Substitutions in a minibinder for a fatty acid-binding protein

The target was a fatty acid-binding protein from Plakobranchidae: MDSSFIGSWKLDPSKNVGMEAFGKAMGLPPDQVENYNKLSYVVTMTQDGEKFTVSVDFAGAMPNRSYTMKLGETIDYNSAAGVTAKLTVTMDNGKVLETYENEEKKTKWTVQRSVAGNEMTAVTKLGDATLTQVLIKV

The starting design was a minibinder of 69 residues: SFEELSEEFRATLEAAKIYSNDPELIKFLQELFARAKERGKFTEKEILALRSVFLAVFFASKGVPLPNI

The two are predicted to dock like this:
Amino acid sequence: MDSSFIGSWKLDPSKNVGMEAFGKAMGLPPDQVENYNKLSYVVTMTQDGEKFTVSVDFAGAMPNRSYTMKLGETIDYNSAAGVTAKLTVTMDNGKVLETYENEEKKTKWTVQRSVAGNEMTAVTKLGDATLTQVLIKV
Amino acid sequence: SFEELSEEFRATLEAAKIYSNDPELIKFLQELFARAKERGKFTEKEILALRSVFLAVFFASKGVPLPNI
């Protein structure tokens, strides 16, 4: 993993782009879109040799999560709400690409991450829906 | 109000039992409500937690995690 991604990154929900359209596409009630725009967390990325670890600290809003893997490896990913998916993480032109597939539900989505200065931009794509989130290095 | 938030808790807990395979999340919710009930109100942090769990469970019902998590 590129060294520019290593560190701790706090989601700045005031910089969310496309949350209303993304929530509507998922069938999320409008009041829950507002709640989604209030969610924040800290993502910490570390590396030890070929393995990298991603940890998510929800500051008490949900149980924390972490996973450890290698680039190009496919793992069984378990989310905070128990959603399981096949996860593969690759590097493409200095950007991180996370590819998820839930085989039972036949859903696929991606998160592409890029770093510029102290900002990490995370773009989630699920079908035709796109959500952009920005994390600030802490 | 406490009654309205208690209804949100009950709805979220029921959804979590149906769509979540995470007993740690269910325990987290139950402990959160126990504290709020003992106090007779939800704190701002507890309201955020309750609604965050609802979102996570809602996306789980669609077969996906909360994006960027």
């Amino acid at each position: 993993m590129d060294s520019s991604f290593i560190g701790s990154w706090k989601l700045d929900p005031s910089k969310n782009v496309g949350m209303e359209a993304f929530g509507k596409a998922m069938g999320l009630p409008p009041d829950q879109v507002e709640n989604y725009n209030k969610l924040s967390y800290v993502v910490t990325m570390t590396q030890d040799g070929e393995k990298f670890t991603v940890s998510v600290d929800f500051a008490g809003a949900m149980p924390n999560r972490s996973y450890t893997m290698k680039l190009g490896e496919t793992i069984d990913y378990n989310s905070a709400a128990g959603v399981t998916a096949k996860l593969t993480v690759t590097m493409d032109n200095g950007k991180v690409l996370e590819t998820y597939e839930n085989e039972e539900k036949k859903t696929k989505w991606t998160v592409q991450r890029s770093v510029a200065g102290n900002e990490m931009t995370a773009v989630t794509k699920l079908g035709d829906a796109t959500l952009t989130q920005v994390l600030i290095k802490v | 109000s406490f009654e309205e938030l208690s209804e949100e808790f009950r709805a979220t807990l029921e959804a979590a039992k149906i769509y979540s395979n995470d007993p740690e999340l269910i325990k987290f919710l139950q402990e959160l409500f126990a504290r709020a009930k003992e106090r007779g109100k939800f704190t701002e942090k507890e309201i955020l937690a309750l609604r965050s769990v609802f979102l996570a469970v809602f996306f789980a019902s669609k077969g996906v995690p909360l994006p960027n998590i």

The site spanned the target's helical region around F22, M26 and Y36, the loops containing A61 and A81, and strand residues including Y77 and W109. The binder's first two helices met those loops, its third helix lay against the helical region, and its C-terminal tail reached the strands. All structures and binding effects described here were computed, and none was measured. Substitutions always refer to the binder, and each candidate was built from and compared with the best design so far.

The first candidate, S20L/K45W, scored far below the starting design. Binder S20 had packed against target A81 and hydrogen-bonded to its backbone, whereas K45 only grazed target A59. Leucine lacks serine's hydroxyl, but the candidate could not be placed reliably on the target, so its contacts offered no explanation.

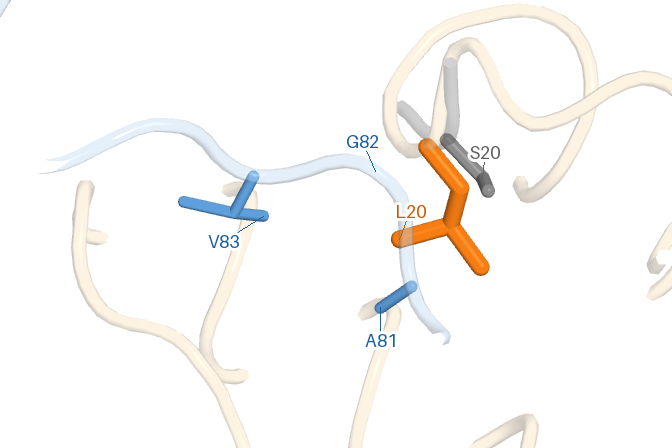
S20L is shown with target A81, G82 and V83, with the old side chain in gray, the new one in orange and target residues in blue. Each close-up shows one of several predicted models, with close polar atoms joined by dashes; the discussion ignores those that don't recur across predictions.

D22E/G63A was predicted to be harmless but brought no clear gain. In the binder's first loop, E22 only brushed target A81, against which D22 had packed. In the tail, A63 touched target K105 in place of glycine's backbone hydrogen bonds to target N102 and T107. The starting design was retained.

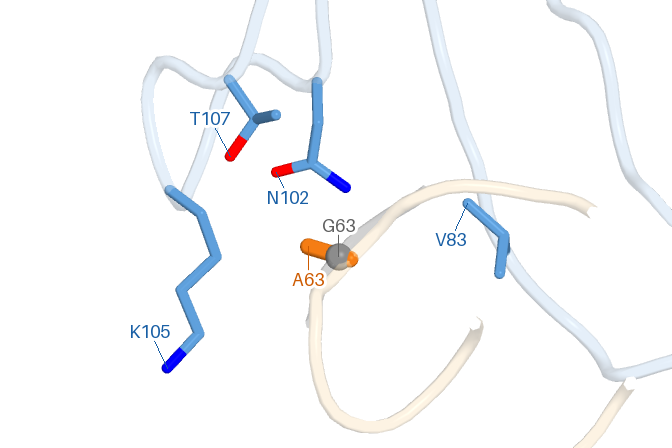
G63A is shown with target V83, N102, K105 and T107.

S52T/I69T gave a large predicted gain. In the third helix, S52 had touched target M62, and threonine, with its extra methyl group, also reached target L39 and A61. Binder V53 and A56 joined the packing around target M62. At the C-terminus, I69 had made only glancing contacts, whereas T69 packed against target Y41 and F58 and formed a backbone hydrogen bond to target Y77. Closer seating at either position could explain the gain. Both threonines were carried forward.

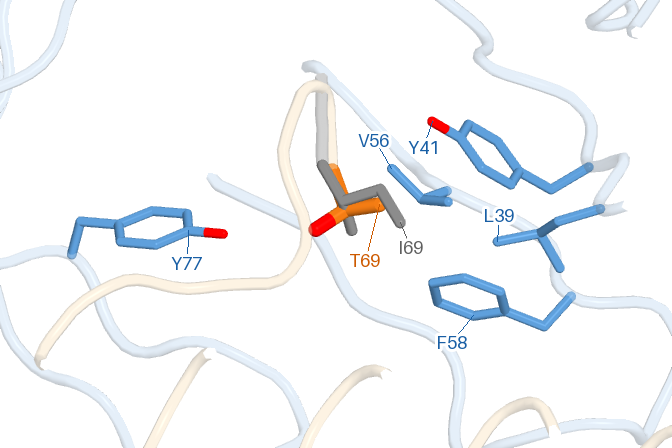
I69T is shown with target L39, Y41, V56, F58 and Y77.

With L55H/N68E, the design scored far below the best so far. Helical L55 had packed against target L28, Q32 and Y36; histidine kept these partners, reached target N35 and L39, and hydrogen-bonded to the Q32 backbone. In the tail, E68 formed a salt bridge with target R113 but gave up asparagine's hydrogen bonds to target Y41 and Q133. Burying polar or charged groups may have cost more than the new bonds returned.

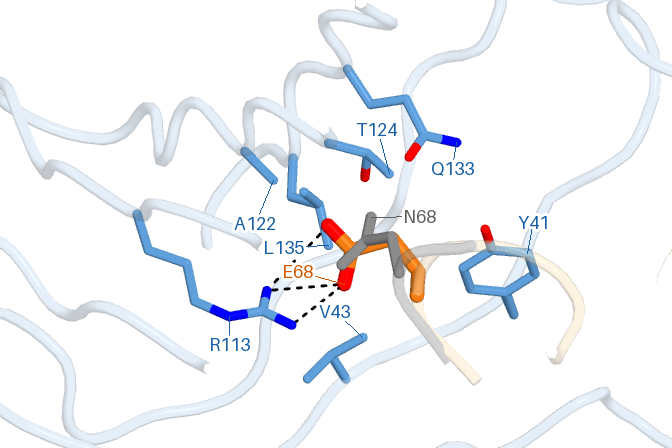
N68E is shown with target Y41, R113, T124 and Q133.

D22E/A60I was predicted to be harmful. Binder residue 22 touched target G82 both before and after. Near the end of the third helix, I60 packed against target A81 and V83, which alanine had scarcely reached. Because D22E had been tolerated in an earlier pairing, the bulkier isoleucine was the likelier cause, although the contacts showed no obvious defect.

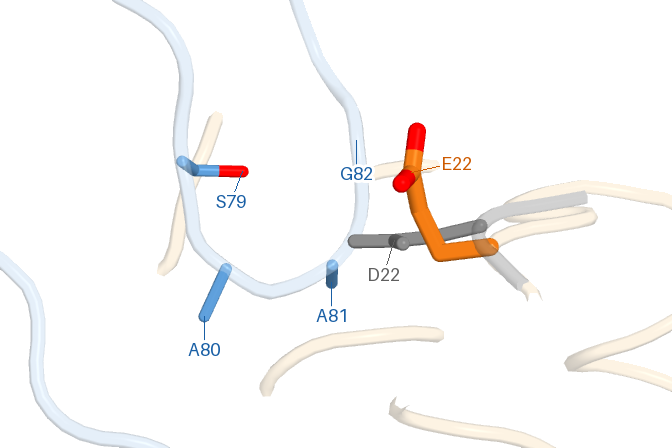
D22E is shown with target S79, A80, A81 and G82.

A predicted loss also followed L48A/F54Y/G63Q/L66M. Binder residue 48 remained barely in reach of target A61, Y54 stayed on target Q32, and M66 kept leucine's contacts with target Y36 and L39. Q63 touched target K105 but lost the backbone hydrogen bond to target T107, and binder L55 slipped off target Q32. These small changes did not single out a cause.

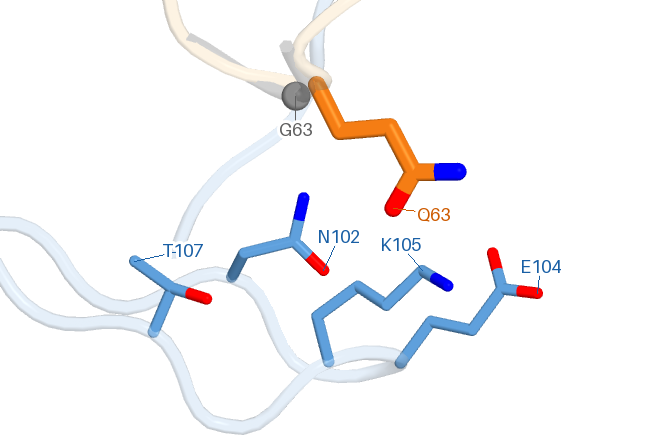
G63Q is shown with target N102, E104, K105 and T107.

The candidate A49I/R51Q/F58T/P67L scored far below the best design so far. In the third helix, I49 and Q51 kept their respective contacts with target A61 and N35. Binder F58, however, had covered target M26, G27 and L28, and the smaller threonine reached only L28. In the tail, P67 had packed against target F22 and T124 and made a backbone hydrogen bond to target Y41, all of which leucine lost. Removing the two rings probably weakened both helix packing and tail placement.

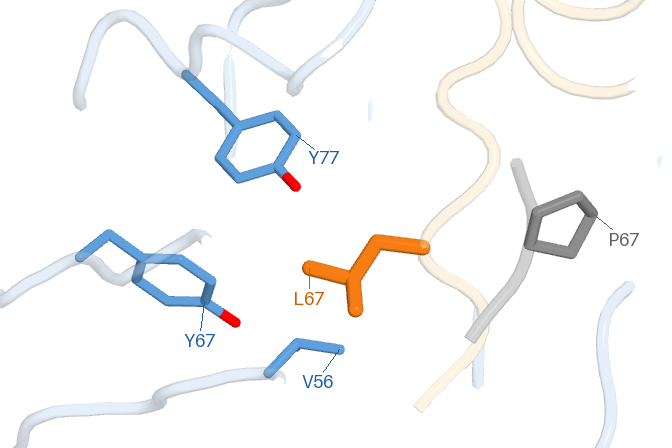
P67L is shown with target V56, Y67 and Y77, with the old binder laid onto the new pose.

S20E/P67I produced a large predicted loss. E20 had no lasting contact with the target, forfeiting serine's hydrogen bond to the target A81 backbone. I67 touched target Y41 instead of F22 and T124, and neighboring binder N68 lost its hydrogen bonds to target Y41 and Q133. Proline restricts backbone rotation, so it may have been positioning the adjacent residues as well as packing.

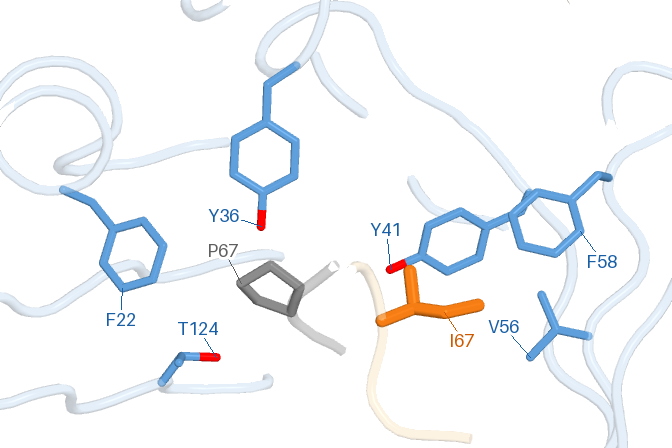
P67I is shown with target F22, Y36, Y41 and T124.

L55F/F59Y scored below the best design so far. In the third helix, F55 extended leucine's contacts to target N35 and L39. Y59 kept phenylalanine's packing against target F22, M26 and Y36 and added a hydrogen bond to Y36. Meanwhile, binder T52 lost target L39 and binder L66 lost target Y36, suggesting that the larger side chains displaced their neighbors.

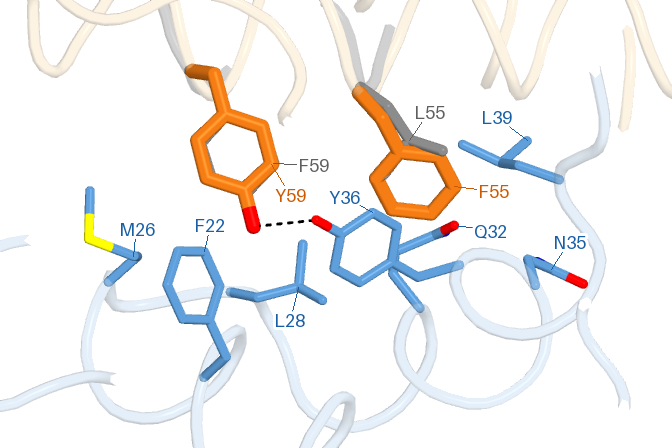
L55F and F59Y are shown with target F22, M26, L28, Q32, N35, Y36 and L39.

For F58Y/F59L, the predicted loss was large. Y58 hydrogen-bonded to the backbone of target G27 and reached target P29, but left target M26. L59 retained only M26, losing the aromatic target residues F22 and Y36. Leucine is hydrophobic, but it probably could not fill the space occupied by a phenyl ring.

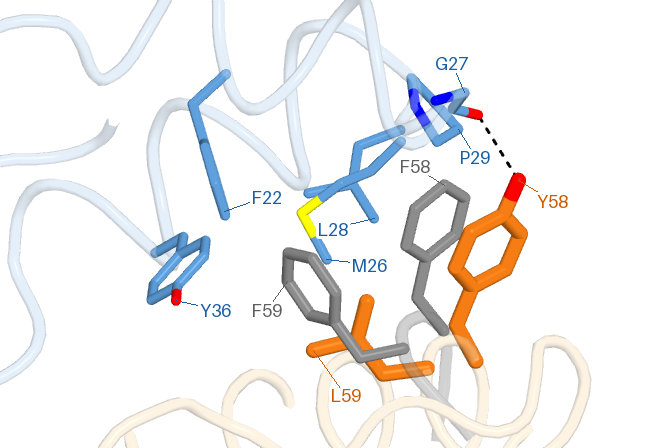
F58Y and F59L are shown with target F22, M26, G27, L28, P29 and Y36.

F54K/L66I was predicted to be helpful. Helical F54 had rested on the polar target residue Q32, whereas lysine formed a salt bridge with neighboring D31. In the tail, I66 preserved leucine's packing against target Y36 and L39. Binder F58 also gained target P29, although a few packing contacts elsewhere were lost. Charge complementarity was a plausible source of the gain, but the substitutions were not tested separately. Both were carried forward.

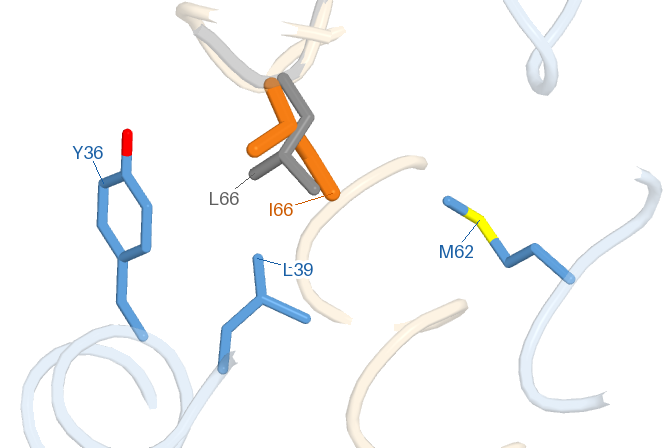
L66I is shown with target Y36, L39 and M62.

K54R/F59E scored far below this new best design. Arginine kept the salt bridge with target D31 and added contacts with target Q32. E59 hydrogen-bonded to target S79 but abandoned target F22, M26 and Y36. Since residue 54 retained its charge pairing, replacing a well-packed ring with a carboxylate seemed the more damaging change.

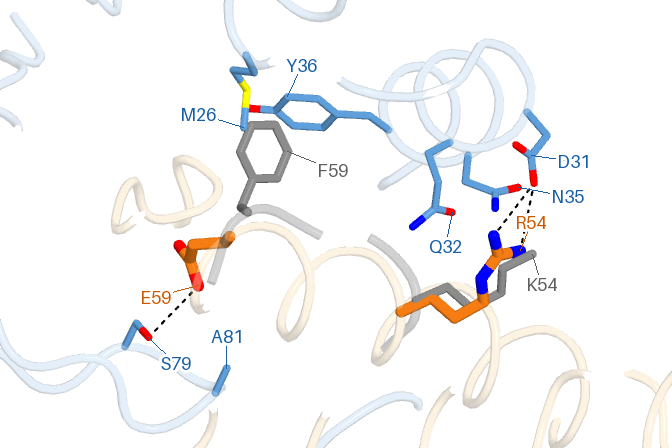
F59E and K54R are shown with target M26, D31, Q32, Y36 and S79.

A60I/P65F resulted in a predicted loss. I60 again packed against target A81 and V83. In the tail, F65 kept proline's partners, target Y77 and W109, and added target S79, V83 and Y100. The broader contacts did not explain the result; crowding around V83 or a less constrained tail may have contributed.

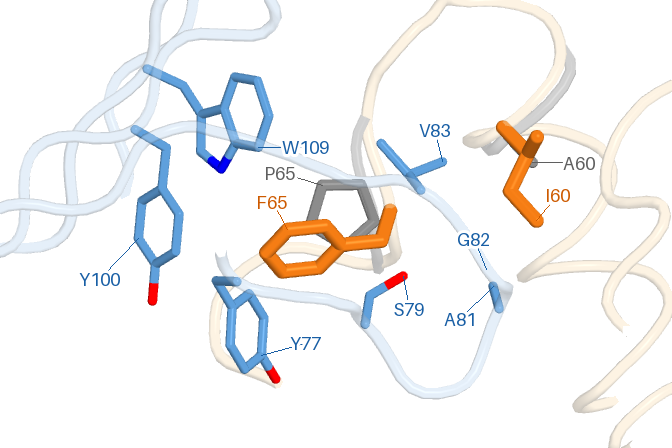
P65F and A60I are shown with target Y77, S79, A81, V83, Y100 and W109.

A49P/F58D/A60S/I66S was predicted to be very harmful. P49 still touched target A61, though proline tends to disrupt helices, and S60 gained a hydrogen bond to the target A81 backbone. D58 exchanged packing across target M26 through P29 for a hydrogen bond to target Q32, and S66 left target Y36 and L39. Binder L55 and F59 also lost packing. The new polar contacts apparently could not replace the hydrophobic ones.

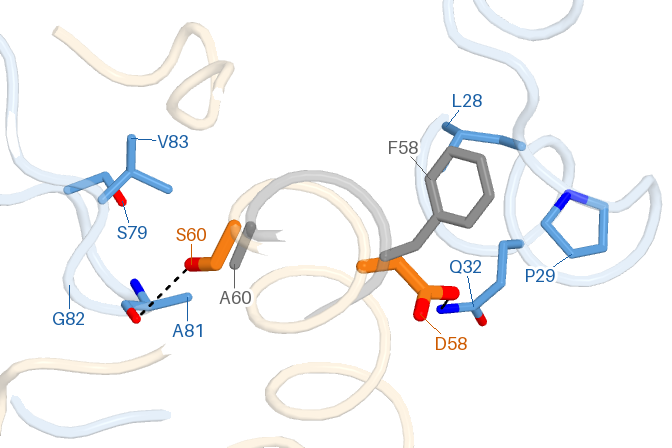
F58D and A60S are shown with target L28, P29, Q32 and A81.

The pair F28A/F58L scored below the best design so far. In the second helix, binder F28 had lain across the target loop from G60 to P63, where alanine made no persistent contact. L58 touched target L28 and Q32 but no longer covered M26, G27 or P29. Each smaller side chain thus gave up part of the interface, which probably accounted for the loss.

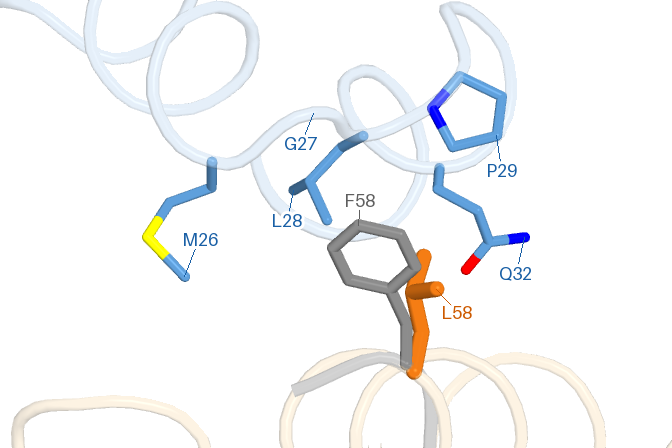
F58L is shown with target M26, G27, L28, P29 and Q32.

A large predicted loss accompanied K45N/P67V. The substitution at 45 removed only a marginal contact with target A59. V67 shifted from target F22 and T124 to target V56 and F58, and binder G63 and N68 lost backbone hydrogen bonds to target T107 and Y41, respectively. As with leucine and isoleucine, a hydrophobic replacement did not reproduce proline's placement.

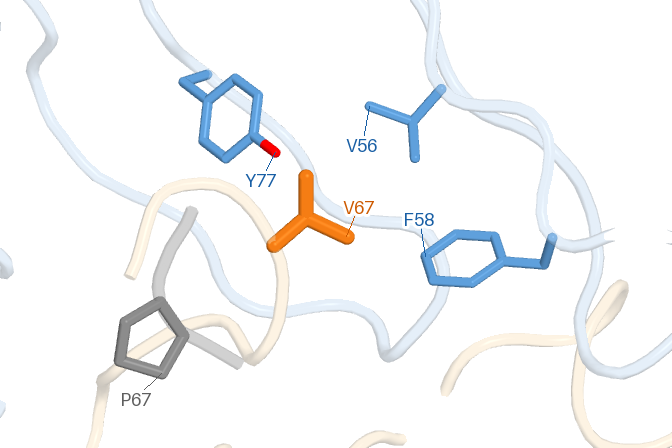
P67V is shown with target V56, F58 and Y77, with the old binder laid onto the new pose.

E3R/L5D/L48Y/N68G scored above the best design so far. Binder residues 3 and 5, in the first helix, stayed off the interface. L48 had hardly reached target A61, but tyrosine packed against target L39 and A61 and hydrogen-bonded to the S40 backbone. G68 gave up asparagine's hydrogen-bond network, leaving a backbone hydrogen bond to target R113, while binder T69 gained target V56. Tyrosine's reach or glycine's flexibility may have helped. All four substitutions were carried forward.

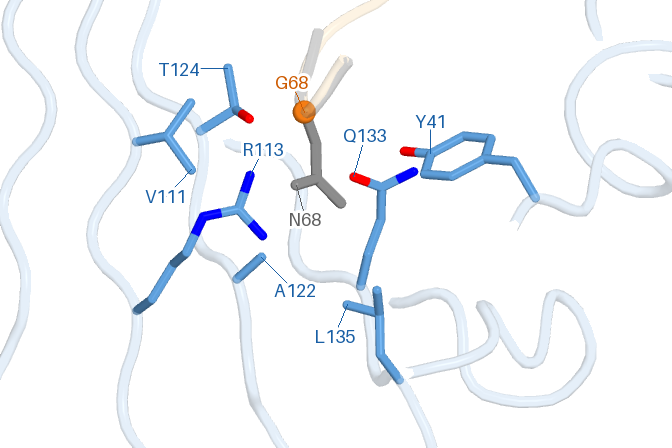
N68G is shown with target Y41, R113, T124 and Q133.

F28S/Y48I was predicted to be harmful. S28 lost the target loop from G60 to P63, I48 lost target L39, S40 and A61, and binder L25 came off target P63. Both replacements were probably too short to reach the surfaces that the aromatic rings had covered.

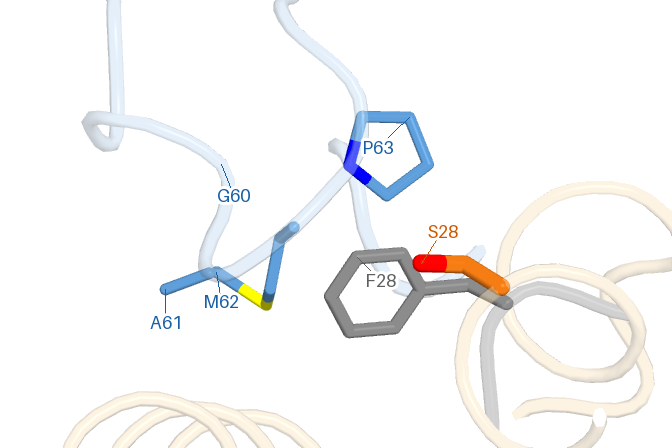
F28S is shown with target G60, A61, M62 and P63.

R51L/F59K/I66F/T69L scored far below the best design so far. L51 kept arginine's contact with target N35. K59 hydrogen-bonded to target Y36 and touched M26 and W109, but lost F22. F66 left target Y36 while reaching target F58 and M62, and L69 traded target Y41 and F58 for R113. A charge among hydrophobic residues and a bulkier tail could each have contributed.

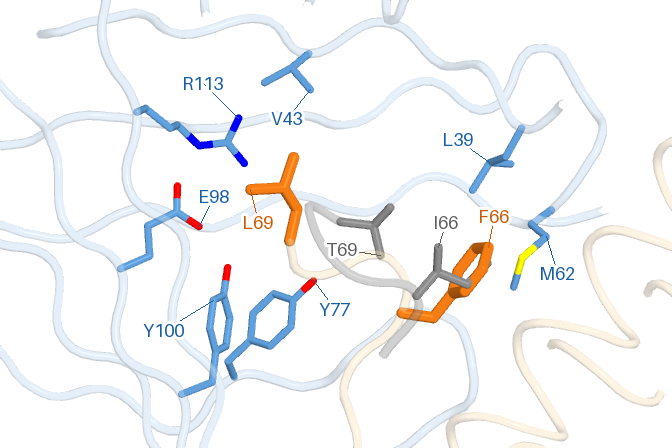
T69L and I66F are shown with target L39, M62, Y77 and R113.

The best design overall carried E3R/L5D/L48Y/S52T/F54K/L66I/N68G/I69T. It scored far above the starting design, and its interface was predicted with confidence. Its sequence was: SFREDSEEFRATLEAAKIYSNDPELIKFLQELFARAKERGKFTEKEIYALRTVKLAVFFASKGVPIPGT

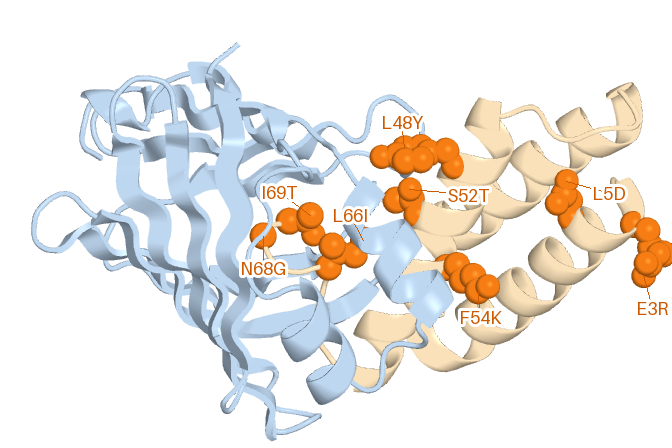
The final complex is shown with the target in pale blue, the binder in pale orange and side chains that differ from the start as orange spheres.

Because substitutions were always made in groups, the preferences at single positions remained inferences. The predictions favored a hydrophobic face on the binder's third helix: L55 against target L28 and Y36, F58 across target M26 through P29, and F59 against target F22, M26 and Y36. Every candidate that replaced one of these scored lower. The target loop from G60 to P63 was best covered by binder F28 and a compact T52, with Y48 extending to target L39 and S40. At the polar margins, the predictions favored a small hydroxyl at binder position 20 for the target A81 backbone and a positive charge at 54 for target D31.

In the tail, the favored arrangement was P65 against target Y77 and W109, isoleucine at 66 against target Y36 and L39, P67 against target F22 and T124, and the small residues G68 and T69 near target R113 and Y41. The predictions argued against replacing P67, adding bulk at 60 or 65, shrinking the aromatic residues, or putting charges at 58 or 59. Extra contacts and hydrogen bonds often accompanied a predicted loss, particularly when they displaced existing hydrophobic packing.